# Side-chain changes in a minibinder against Helicobacter OMP138

The target is OMP138 from Helicobacter.

Target sequence: MRRLFSSLLLASALIGASQNKPEPLAKNQIFIGATTGFATYRTNKEPWINSFVWGFKGGYQHNFNPYVSLRGQIEYLMAIKPTAFNTLVSSFVGLHLDMVNDFYHKSKYAFGTYIGVGLGYFQGAHTLVSSTDNRSFMGYNGVLDVGFGSTIDKQHRVELGVKIPFGKINAVNNKFLSMDFYYWLASYAYLF

Starting binder sequence: GPRMERIIELMNQLPLNGYQYAANGIVLFELQKMLAKLQAQKKSKKVKAGIKKTKGYIALTKSKIAKVEKDRAEIIAALRAV

This is the structural model for those sequences.
Amino acid sequence: MRRLFSSLLLASALIGASQNKPEPLAKNQIFIGATTGFATYRTNKEPWINSFVWGFKGGYQHNFNPYVSLRGQIEYLMAIKPTAFNTLVSSFVGLHLDMVNDFYHKSKYAFGTYIGVGLGYFQGAHTLVSSTDNRSFMGYNGVLDVGFGSTIDKQHRVELGVKIPFGKINAVNNKFLSMDFYYWLASYAYLF
Amino acid sequence: GPRMERIIELMNQLPLNGYQYAANGIVLFELQKMLAKLQAQKKSKKVKAGIKKTKGYIALTKSKIAKVEKDRAEIIAALRAV
């Protein structure tokens, strides 16, 4: 852990030294954004399900320097698979703490990665056309929040990333049914 | 308290009921669309079997929606009784 962290810091410094000098950055920024993408779900060993995802996010970013920031984010994600045979409708609300490392700067563009953890609350319904039962899922789960992104003109941030769960969510009335969920996300945020 | 715990439990059931209603509503809509497409085709043994099967799924889905509606009414009644 210490060697990986030290290596990331050194690599960031070396990349920064080889690029155009970035413009001064505000110390603190509030942001609001929108998210789209898809979610992949699996209940026990059943086939994976892909659902369309949309949502909104907002939070606060503390910029230590042009390269390193700490970000607190709340994100609300809705997902739907509108098919006749295997339908899922769900929502996820998560609180995230992310480290943002914008290691490449050129002109108005900053580019880098982010990594963090979140705690989310998932609710959903999964129905199969061949079953008399309605399946409901509800629970809390931790997620790894990771991806890459670009900040443009210090005000526009676009990201591509994933949320990877630490555990599974059980069905409300059946502890033998559990669901894995993964989010594959693209987002835009405006930074104030 | 016991009253607040009951309220919270019922308030948690209401969104789950809503998700079940939405999921089954989507299934019904897509099945009705599928039925219409099958009914517009030239009747064959395969098309007639598909129509019968789709009508069966529609009936099942309607019964699931009826149960979700009944469950919703019970949740609301329980909330009013608190």
């Amino acid at each position: 852990m210490r060697r990986l962290f030290s290596s990331l810091l050194l690599a960031s410094a070396l990349i920064g030294a080889s690029q155009n000098k970035p413009e001064p950055l505000a110390k603190n920024q509030i942001f609001i954004g929108a998210t789209t993408g898809f979610a992949t779900y699996r209940t026990n060993k059943e086939p994976w399900i892909n659902s369309f995802v949309w949502g909104f996010k907002g939070g606060y970013q503390h910029n230590f320097n042009p390269y390193v920031s700490l970000r607190g984010q709340i994100e609300y994600l809705m997902a739907i698979k509108p098919t006749a045979f295997n339908t899922l409708v769900s929502s996820f609300v998560g609180l995230h703490l992310d480290m943002v490392n914008d290691f490449y700067h050129k002109s108005k563009y900053a580019f880098g990665t982010y990594i963090g953890v979140g705690l989310g609350y998932f609710q959903g319904a999964h129905t199969l056309v061949s079953s008399t039962d309605n399946r409901s899922f509800m629970g809390y789960n931790g997620v790894l929040d990771v991806g890459f992104g670009s900040t443009i003109d210090k005000q526009h941030r676009v990201e591509l990333g994933v949320k990877i769960p630490f555990g599974k969510i059980n069905a409300v009335n059946n502890k033998f049914l559990s669901m894995d969920f993964y989010y594959w996300l693209a987002s835009y945020a405006y930074l104030f | 308290g016991p009253r607040m715990e009951r309220i919270i439990e019922l308030m948690n059931q209401l969104p789950l009921n809503g998700y079940q209603y939405a999921a089954n509503g989507i299934v019904l809509f897509e099945l009705q669309k599928m039925l219409a497409k099958l009914q517009a085709q030239k009747k064959s043994k395969k098309v007639k079997a598909g129509i019968k099967k789709t009508k069966g799924y529609i009936a099942l889905t309607k019964s699931k929606i009826a149960k979700v509606e009944k469950d919703r009414a019970e949740i609301i009644a329980a909330l009013r009784a608190v």

Every structure and binding effect described here is computed, not measured.

## Step 1: A22S + E30K

With A22S + E30K, predicted affinity stays about the same. In the binder's first helix, Ser22 gives up the contact that alanine makes with target Val89. Lys30 lies against target Thr83 and Ala84, as glutamate does, and also reaches Pro82. These partners are uncharged, which may explain why a charge reversal is tolerated. The starting design remains the baseline.

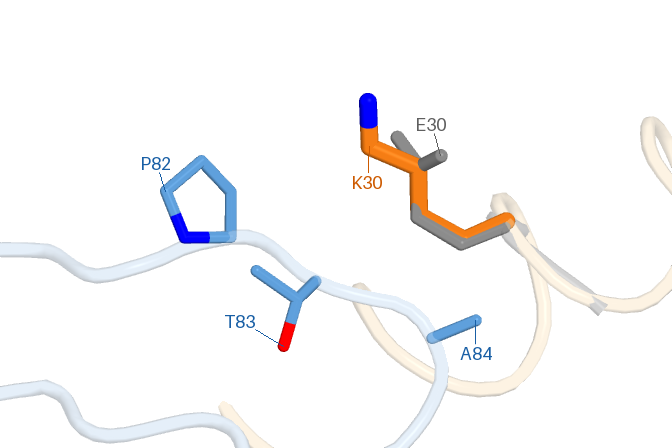
E30K beside target Pro82, Thr83 and Ala84, with the old side chain gray, the new one orange and target residues blue. Each close-up shows one of several predicted models, with close polar atoms joined by dashes; some don't hold up in repeat predictions, and the text doesn't count them.

## Step 2: Y57W

Y57W has an essentially neutral predicted effect and is not kept. From the binder's second helix, either aromatic side chain rests on target Phe85 and Val129, so the larger ring appears to add little.

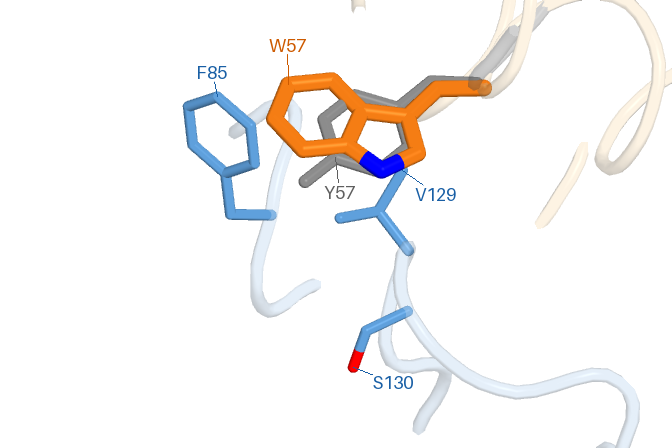
Y57W with target Phe85, Val129 and Ser130.

## Step 3: A23M + K64L

After A23M + K64L, predicted affinity decreases sharply. In the baseline, binder Ala23 only grazes target Thr87, Val89, Ala125 and Thr127, while binder Lys64 hydrogen-bonds to target Thr127 and the backbone of Leu128 and Ser131. The variant cannot be placed reliably on the target. Methionine may crowd the interface, and leucine cannot form lysine's bonds, but their effects are not separable. The baseline stands.

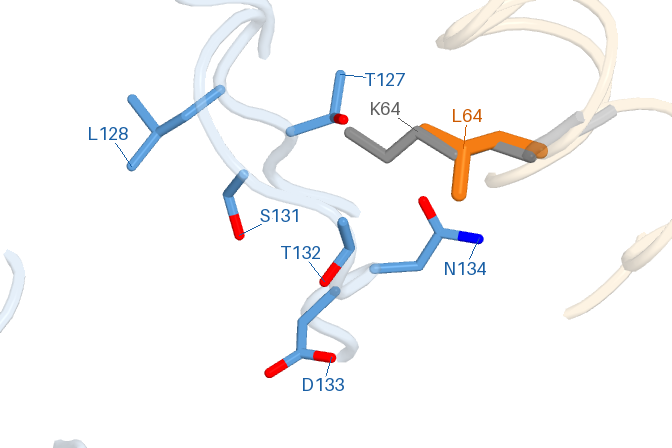
K64L laid onto the baseline pose, near target Thr127, Leu128, Ser131 and Thr132.

## Step 4: A40K

A40K leaves predicted affinity roughly unchanged. Neither side chain at this first-helix position makes lasting contact with the target, so the added charge presumably has nothing to act on. The change is set aside.

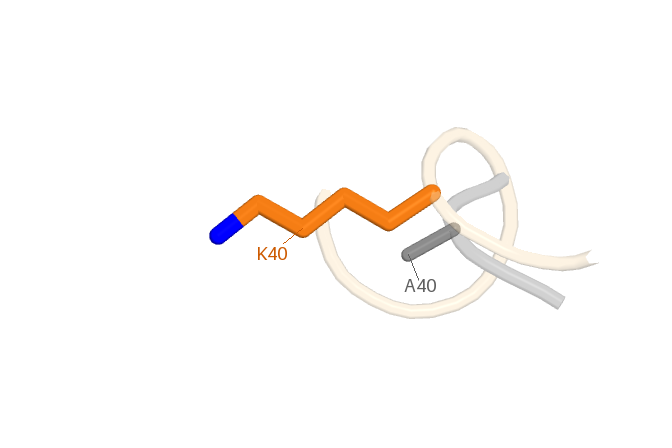
A40K, with no target residue close enough to be drawn.

## Step 5: Y19L + Q20Y

The predicted effect of Y19L + Q20Y is negative, and the baseline holds. Binder Tyr19 ordinarily covers target Gln123 and Gly124 and hydrogen-bonds to Ser91, while binder Gln20 bonds to target Ser136 and the Arg135 backbone. The new contacts are uncertain. Leucine lacks both the flat ring and the hydroxyl of tyrosine, a plausible cost, although the bulk added at position 20 could also be responsible.

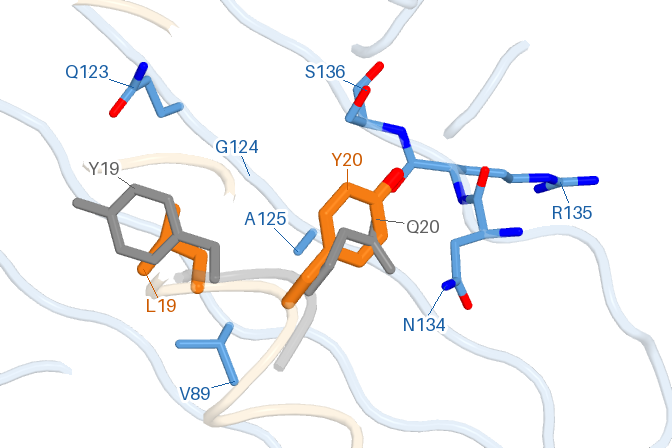
Y19L + Q20Y near target Gln123, Gly124, Ala125, Asn134 and Ser136.

## Step 6: P15T + L16N + Q20V

With P15T + L16N + Q20V, predicted affinity increases, and all three changes enter the baseline. Binder Thr15 settles against target Gln123, which proline only brushes. Binder Asn16 exchanges leucine's packing on target Ser136 and Met138 for a hydrogen bond to Ser136. Binder Val20 keeps contact with target Ala125 and Asn134 but loses glutamine's hydrogen bonds.

Elsewhere, binder Asn12 gains a backbone hydrogen bond with target Gln123 and binder Tyr19 adds packing on target Val89 and Ser91, while binder Lys64 loses its bond to target Thr127. Removing a proline may let the first helix seat better, but no single change can be credited.

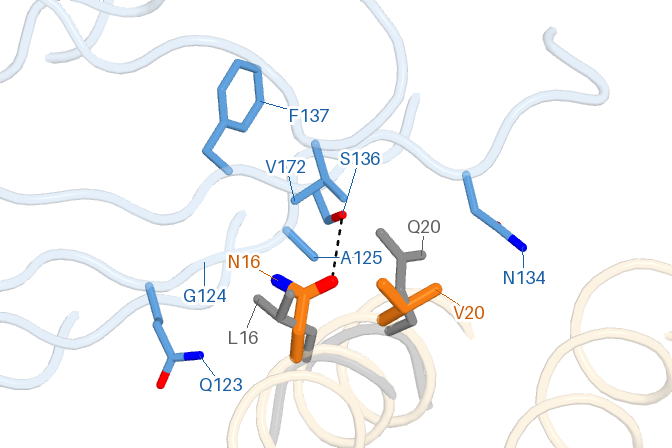
L16N + Q20V with target Gln123, Ala125, Asn134 and Ser136.

## Step 7: N24Y + V27I + T61W

N24Y + V27I + T61W has a strongly negative predicted effect and is discarded. In the baseline, binder Asn24 hydrogen-bonds to target Asn134, binder Val27 sits among target Ala84, Thr87 and Val129, and binder Thr61 skims that same valine. Every replacement is larger, so crowding is a reasonable guess, but there is no dependable model of the complex to confirm it.

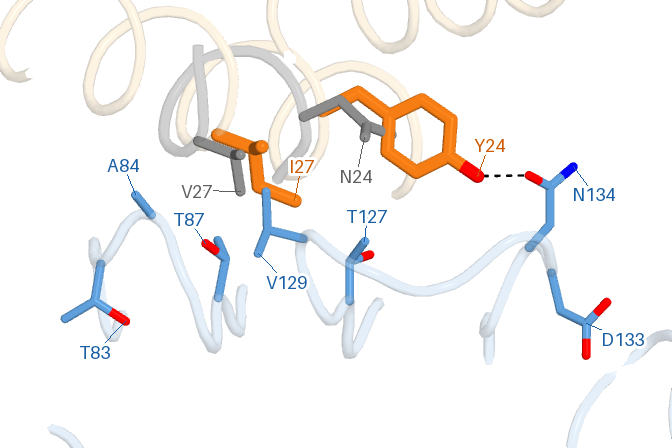
N24Y + V27I near target Ala84, Thr87, Thr127, Val129 and Asn134.

## Step 8: A23L + L31T + K64R

Predicted affinity decreases with A23L + L31T + K64R, so the baseline is retained. The variant's position is unresolved, and several explanations remain open. Leucine may be too large for binder position 23, and threonine offers less nonpolar surface than binder Leu31 presents to target Ala84 and Val129. Arginine keeps the charge of binder Lys64, but its broader tip may fit the backbone of target Leu128 and Ser131 less well.

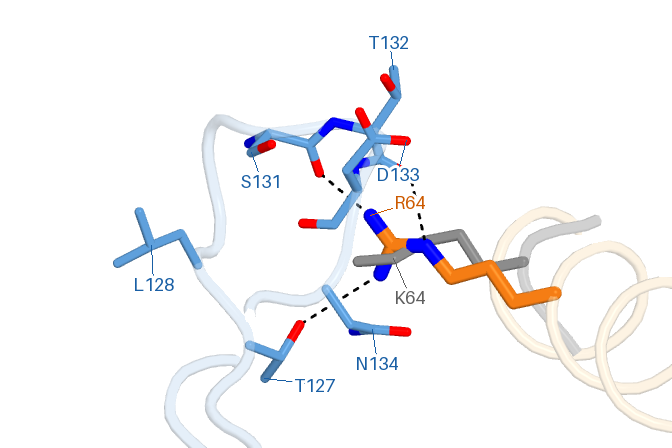
K64R near target Leu128, Ser131, Thr132 and Asn134.

## Step 9: V27W + K64I

V27W + K64I brings a large decrease in predicted affinity and is not carried forward. No trustworthy bound arrangement emerges. Tryptophan may overfill the space that binder Val27 occupies between target Ala84, Thr87 and Val129, while isoleucine cannot replace the hydrogen bonds from binder Lys64 to the target backbone. Either could account for the loss.

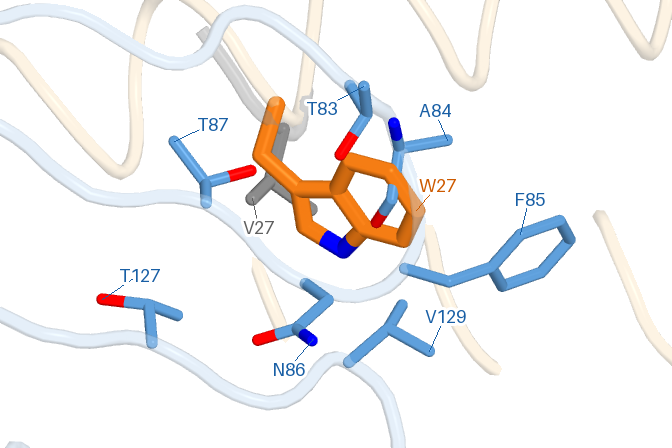
V27W laid onto the baseline pose, among target Ala84, Phe85, Thr87, Thr127 and Val129.

## Step 10: T15N + N24S

For T15N + N24S the predicted effect is negative. Binder Asn15 hardly meets target Gln123, where threonine packs, and the short binder Ser24 loses the bond to target Asn134 with no firm contact in exchange. The backbone bond between binder Asn12 and target Gln123 also goes, as does the packing of binder Tyr57 and Lys64 on target Ser130 and Asn134, respectively. The interface seems to loosen generally, and the baseline stays.

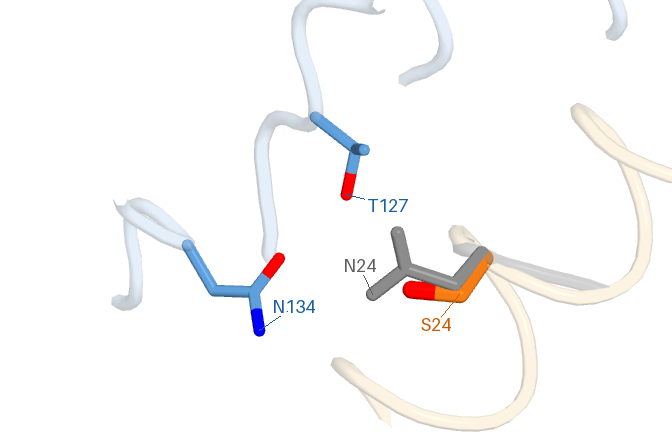
N24S with target Thr127 and Asn134.

## Step 11: N16F

N16F alone makes predicted affinity decrease steeply, so Asn16 stays in the binder. Phenylalanine cannot reproduce its hydrogen bond to target Ser136, yet the starting leucine docks without that bond. The size and rigidity of the ring are therefore a likelier cause than its nonpolar character, although the variant's contacts cannot be established.

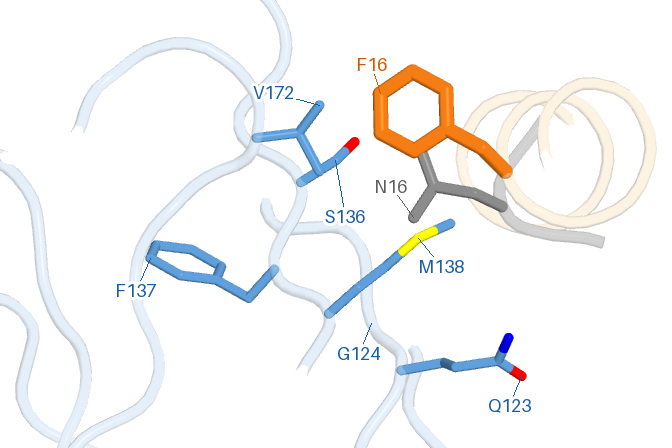
N16F near target Ser136, Phe137, Met138 and Val172.

## Step 12: V27Q

V27Q has a positive predicted effect and joins the baseline. Like valine, binder Gln27 packs against target Thr87 and Val129, but its amide also hydrogen-bonds to target Thr87, Thr127 and the Ala84 backbone. Glutamine appears to satisfy polar groups that valine cannot bond with.

Binder Ala23, Glu30 and Leu60 gain packing on target Ala125, Pro82 and Ser130, respectively, while binder Asn12 and Thr15 release target Gln123. Since the change is made alone, the net gain belongs to it.

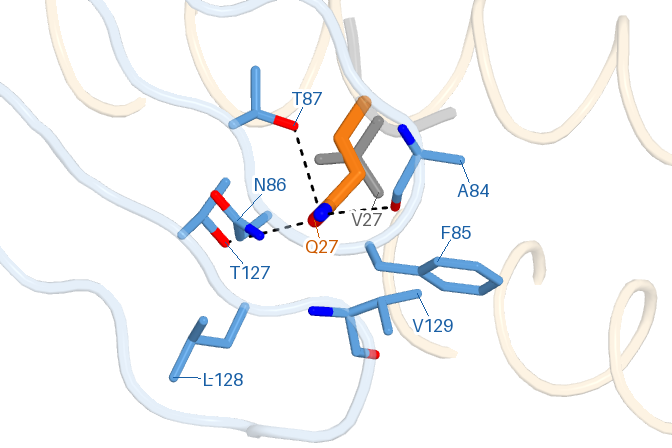
V27Q among target Ala84, Thr87, Thr127 and Val129.

## Step 13: V20Q + Q27F

With V20Q + Q27F, predicted affinity decreases greatly, and neither change is kept. Binder Gln20 recovers its bond to target Ser136 but leaves Ala125. Binder Phe27 spreads across target Ala84 to Thr87 and Thr127 to Val129, yet makes none of glutamine's hydrogen bonds, and binder Leu31 comes away from target Ala84 and Val129. Broader contact apparently does not repay the lost polar bonds and the disturbed neighbor, though position 20 may share the blame.

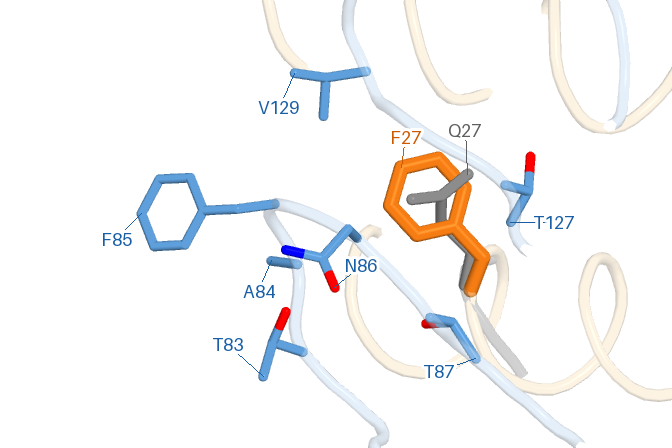
Q27F with target Ala84, Phe85, Asn86, Thr87, Thr127 and Val129.

## Step 14: L31F + K64E

The predicted effect of L31F + K64E is negative, leaving the baseline in place. Binder Phe31 retains leucine's partners and adds target Phe85. Binder Glu64 bonds to target Asn134 instead of the backbone of Leu128 and Ser131, probably because a carboxylate cannot donate hydrogen bonds to carbonyls as lysine can. Binder Gln27 also loses its bond to target Thr87 and its packing on Val129, a disturbance either change could cause.

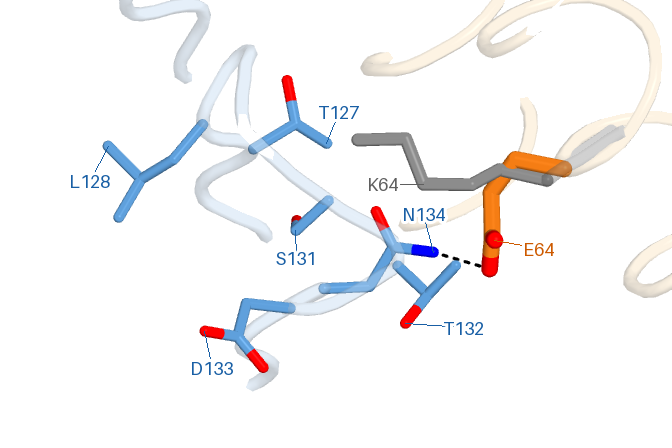
K64E near target Leu128, Ser131, Thr132 and Asn134.

## Step 15: Q27L + E30D + L60A

Q27L + E30D + L60A decreases predicted affinity and is dropped. Binder Leu27 touches target Ala84, Phe85, Thr127 and Val129 without hydrogen bonding. The shorter binder Asp30 no longer reaches target Pro82, and binder Ala60 forfeits leucine's contact with target Ser130 and Thr132. Binder Asn24 gains a bond and packing with target Thr127, seemingly too little to offset these losses.

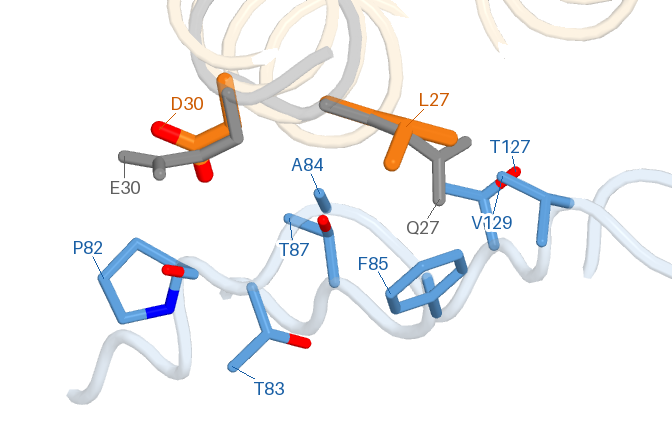
Q27L + E30D with target Pro82, Thr83, Ala84, Phe85, Thr127 and Val129.

## Step 16: N16L + N24T

With N16L + N24T, predicted affinity increases, and the pair is adopted. Binder Leu16 trades the hydrogen bond to target Ser136 for nonpolar contact with Met138 and Val172. Binder Thr24 likewise gives up a bond to target Asn134 and rests against Thr127. Binder Thr15 now meets target Met138, while binder Ala23 and Leu60 lose their packing on target Ala125 and Ser130. Close packing may be worth more here than hydrogen bonds that compete with water, but the share of each change is unknown.

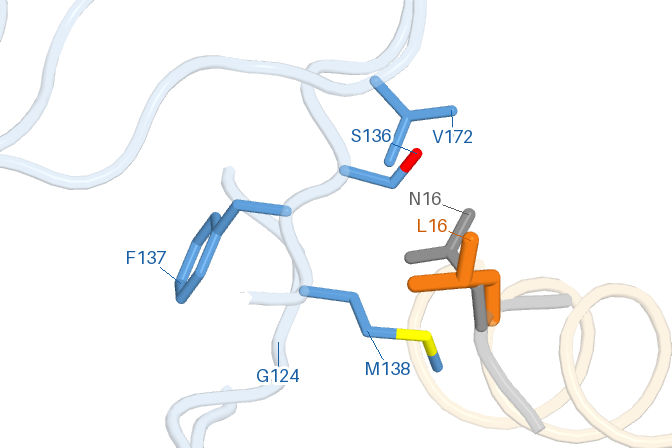
N16L with target Ser136, Met138 and Val172.

## The resulting design

The design from step 16 is the best overall, with predicted affinity far above that of the start. It carries P15T + Q20V + N24T + V27Q, position 16 having returned to leucine.

Final binder sequence: GPRMERIIELMNQLTLNGYVYAATGIQLFELQKMLAKLQAQKKSKKVKAGIKKTKGYIALTKSKIAKVEKDRAEIIAALRAV

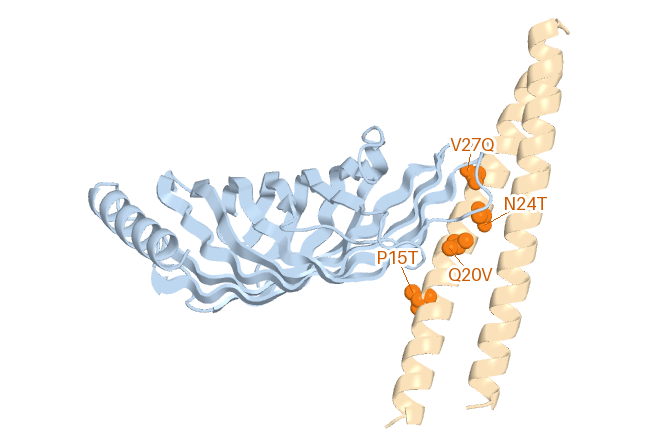
The final complex, with the target pale blue, the binder pale orange and side chains that differ from the start as orange spheres.

## What the target asks of a binder

The predictions favor a first helix that lays modestly sized side chains along the target: binder Thr15 and Leu16 by target Met138, binder Val20 on target Ala125 and Asn134, and binder Thr24 on target Thr127. Support for these comes from combined changes. Among them lies binder Tyr19, which packs across the target's strands and hydrogen-bonds to Ser91. The clearest single preference is for glutamine at binder position 27, which combines packing with bonds to target Thr127 and the Ala84 backbone.

Nonpolar contacts extend the modelled interface, with binder Ile26 on target Ile80 and Pro82, and binder Leu31, Met34 and Tyr57 around target Ala84, Phe85 and Val129. From the second helix, binder Lys64 bonds to the backbone of target Leu128 and Ser131. It appears worth keeping, since every variant that replaces it has lower predicted affinity, though none changes it alone.

The predictions disfavor phenylalanine at binder position 16. Less certainly, because the changes come in groups, they also disfavor aromatic rings at 27, larger residues at 23 and the loss of Tyr19. Lysine at 30 or 40 and tryptophan at 57 appear tolerated but bring no predicted gain.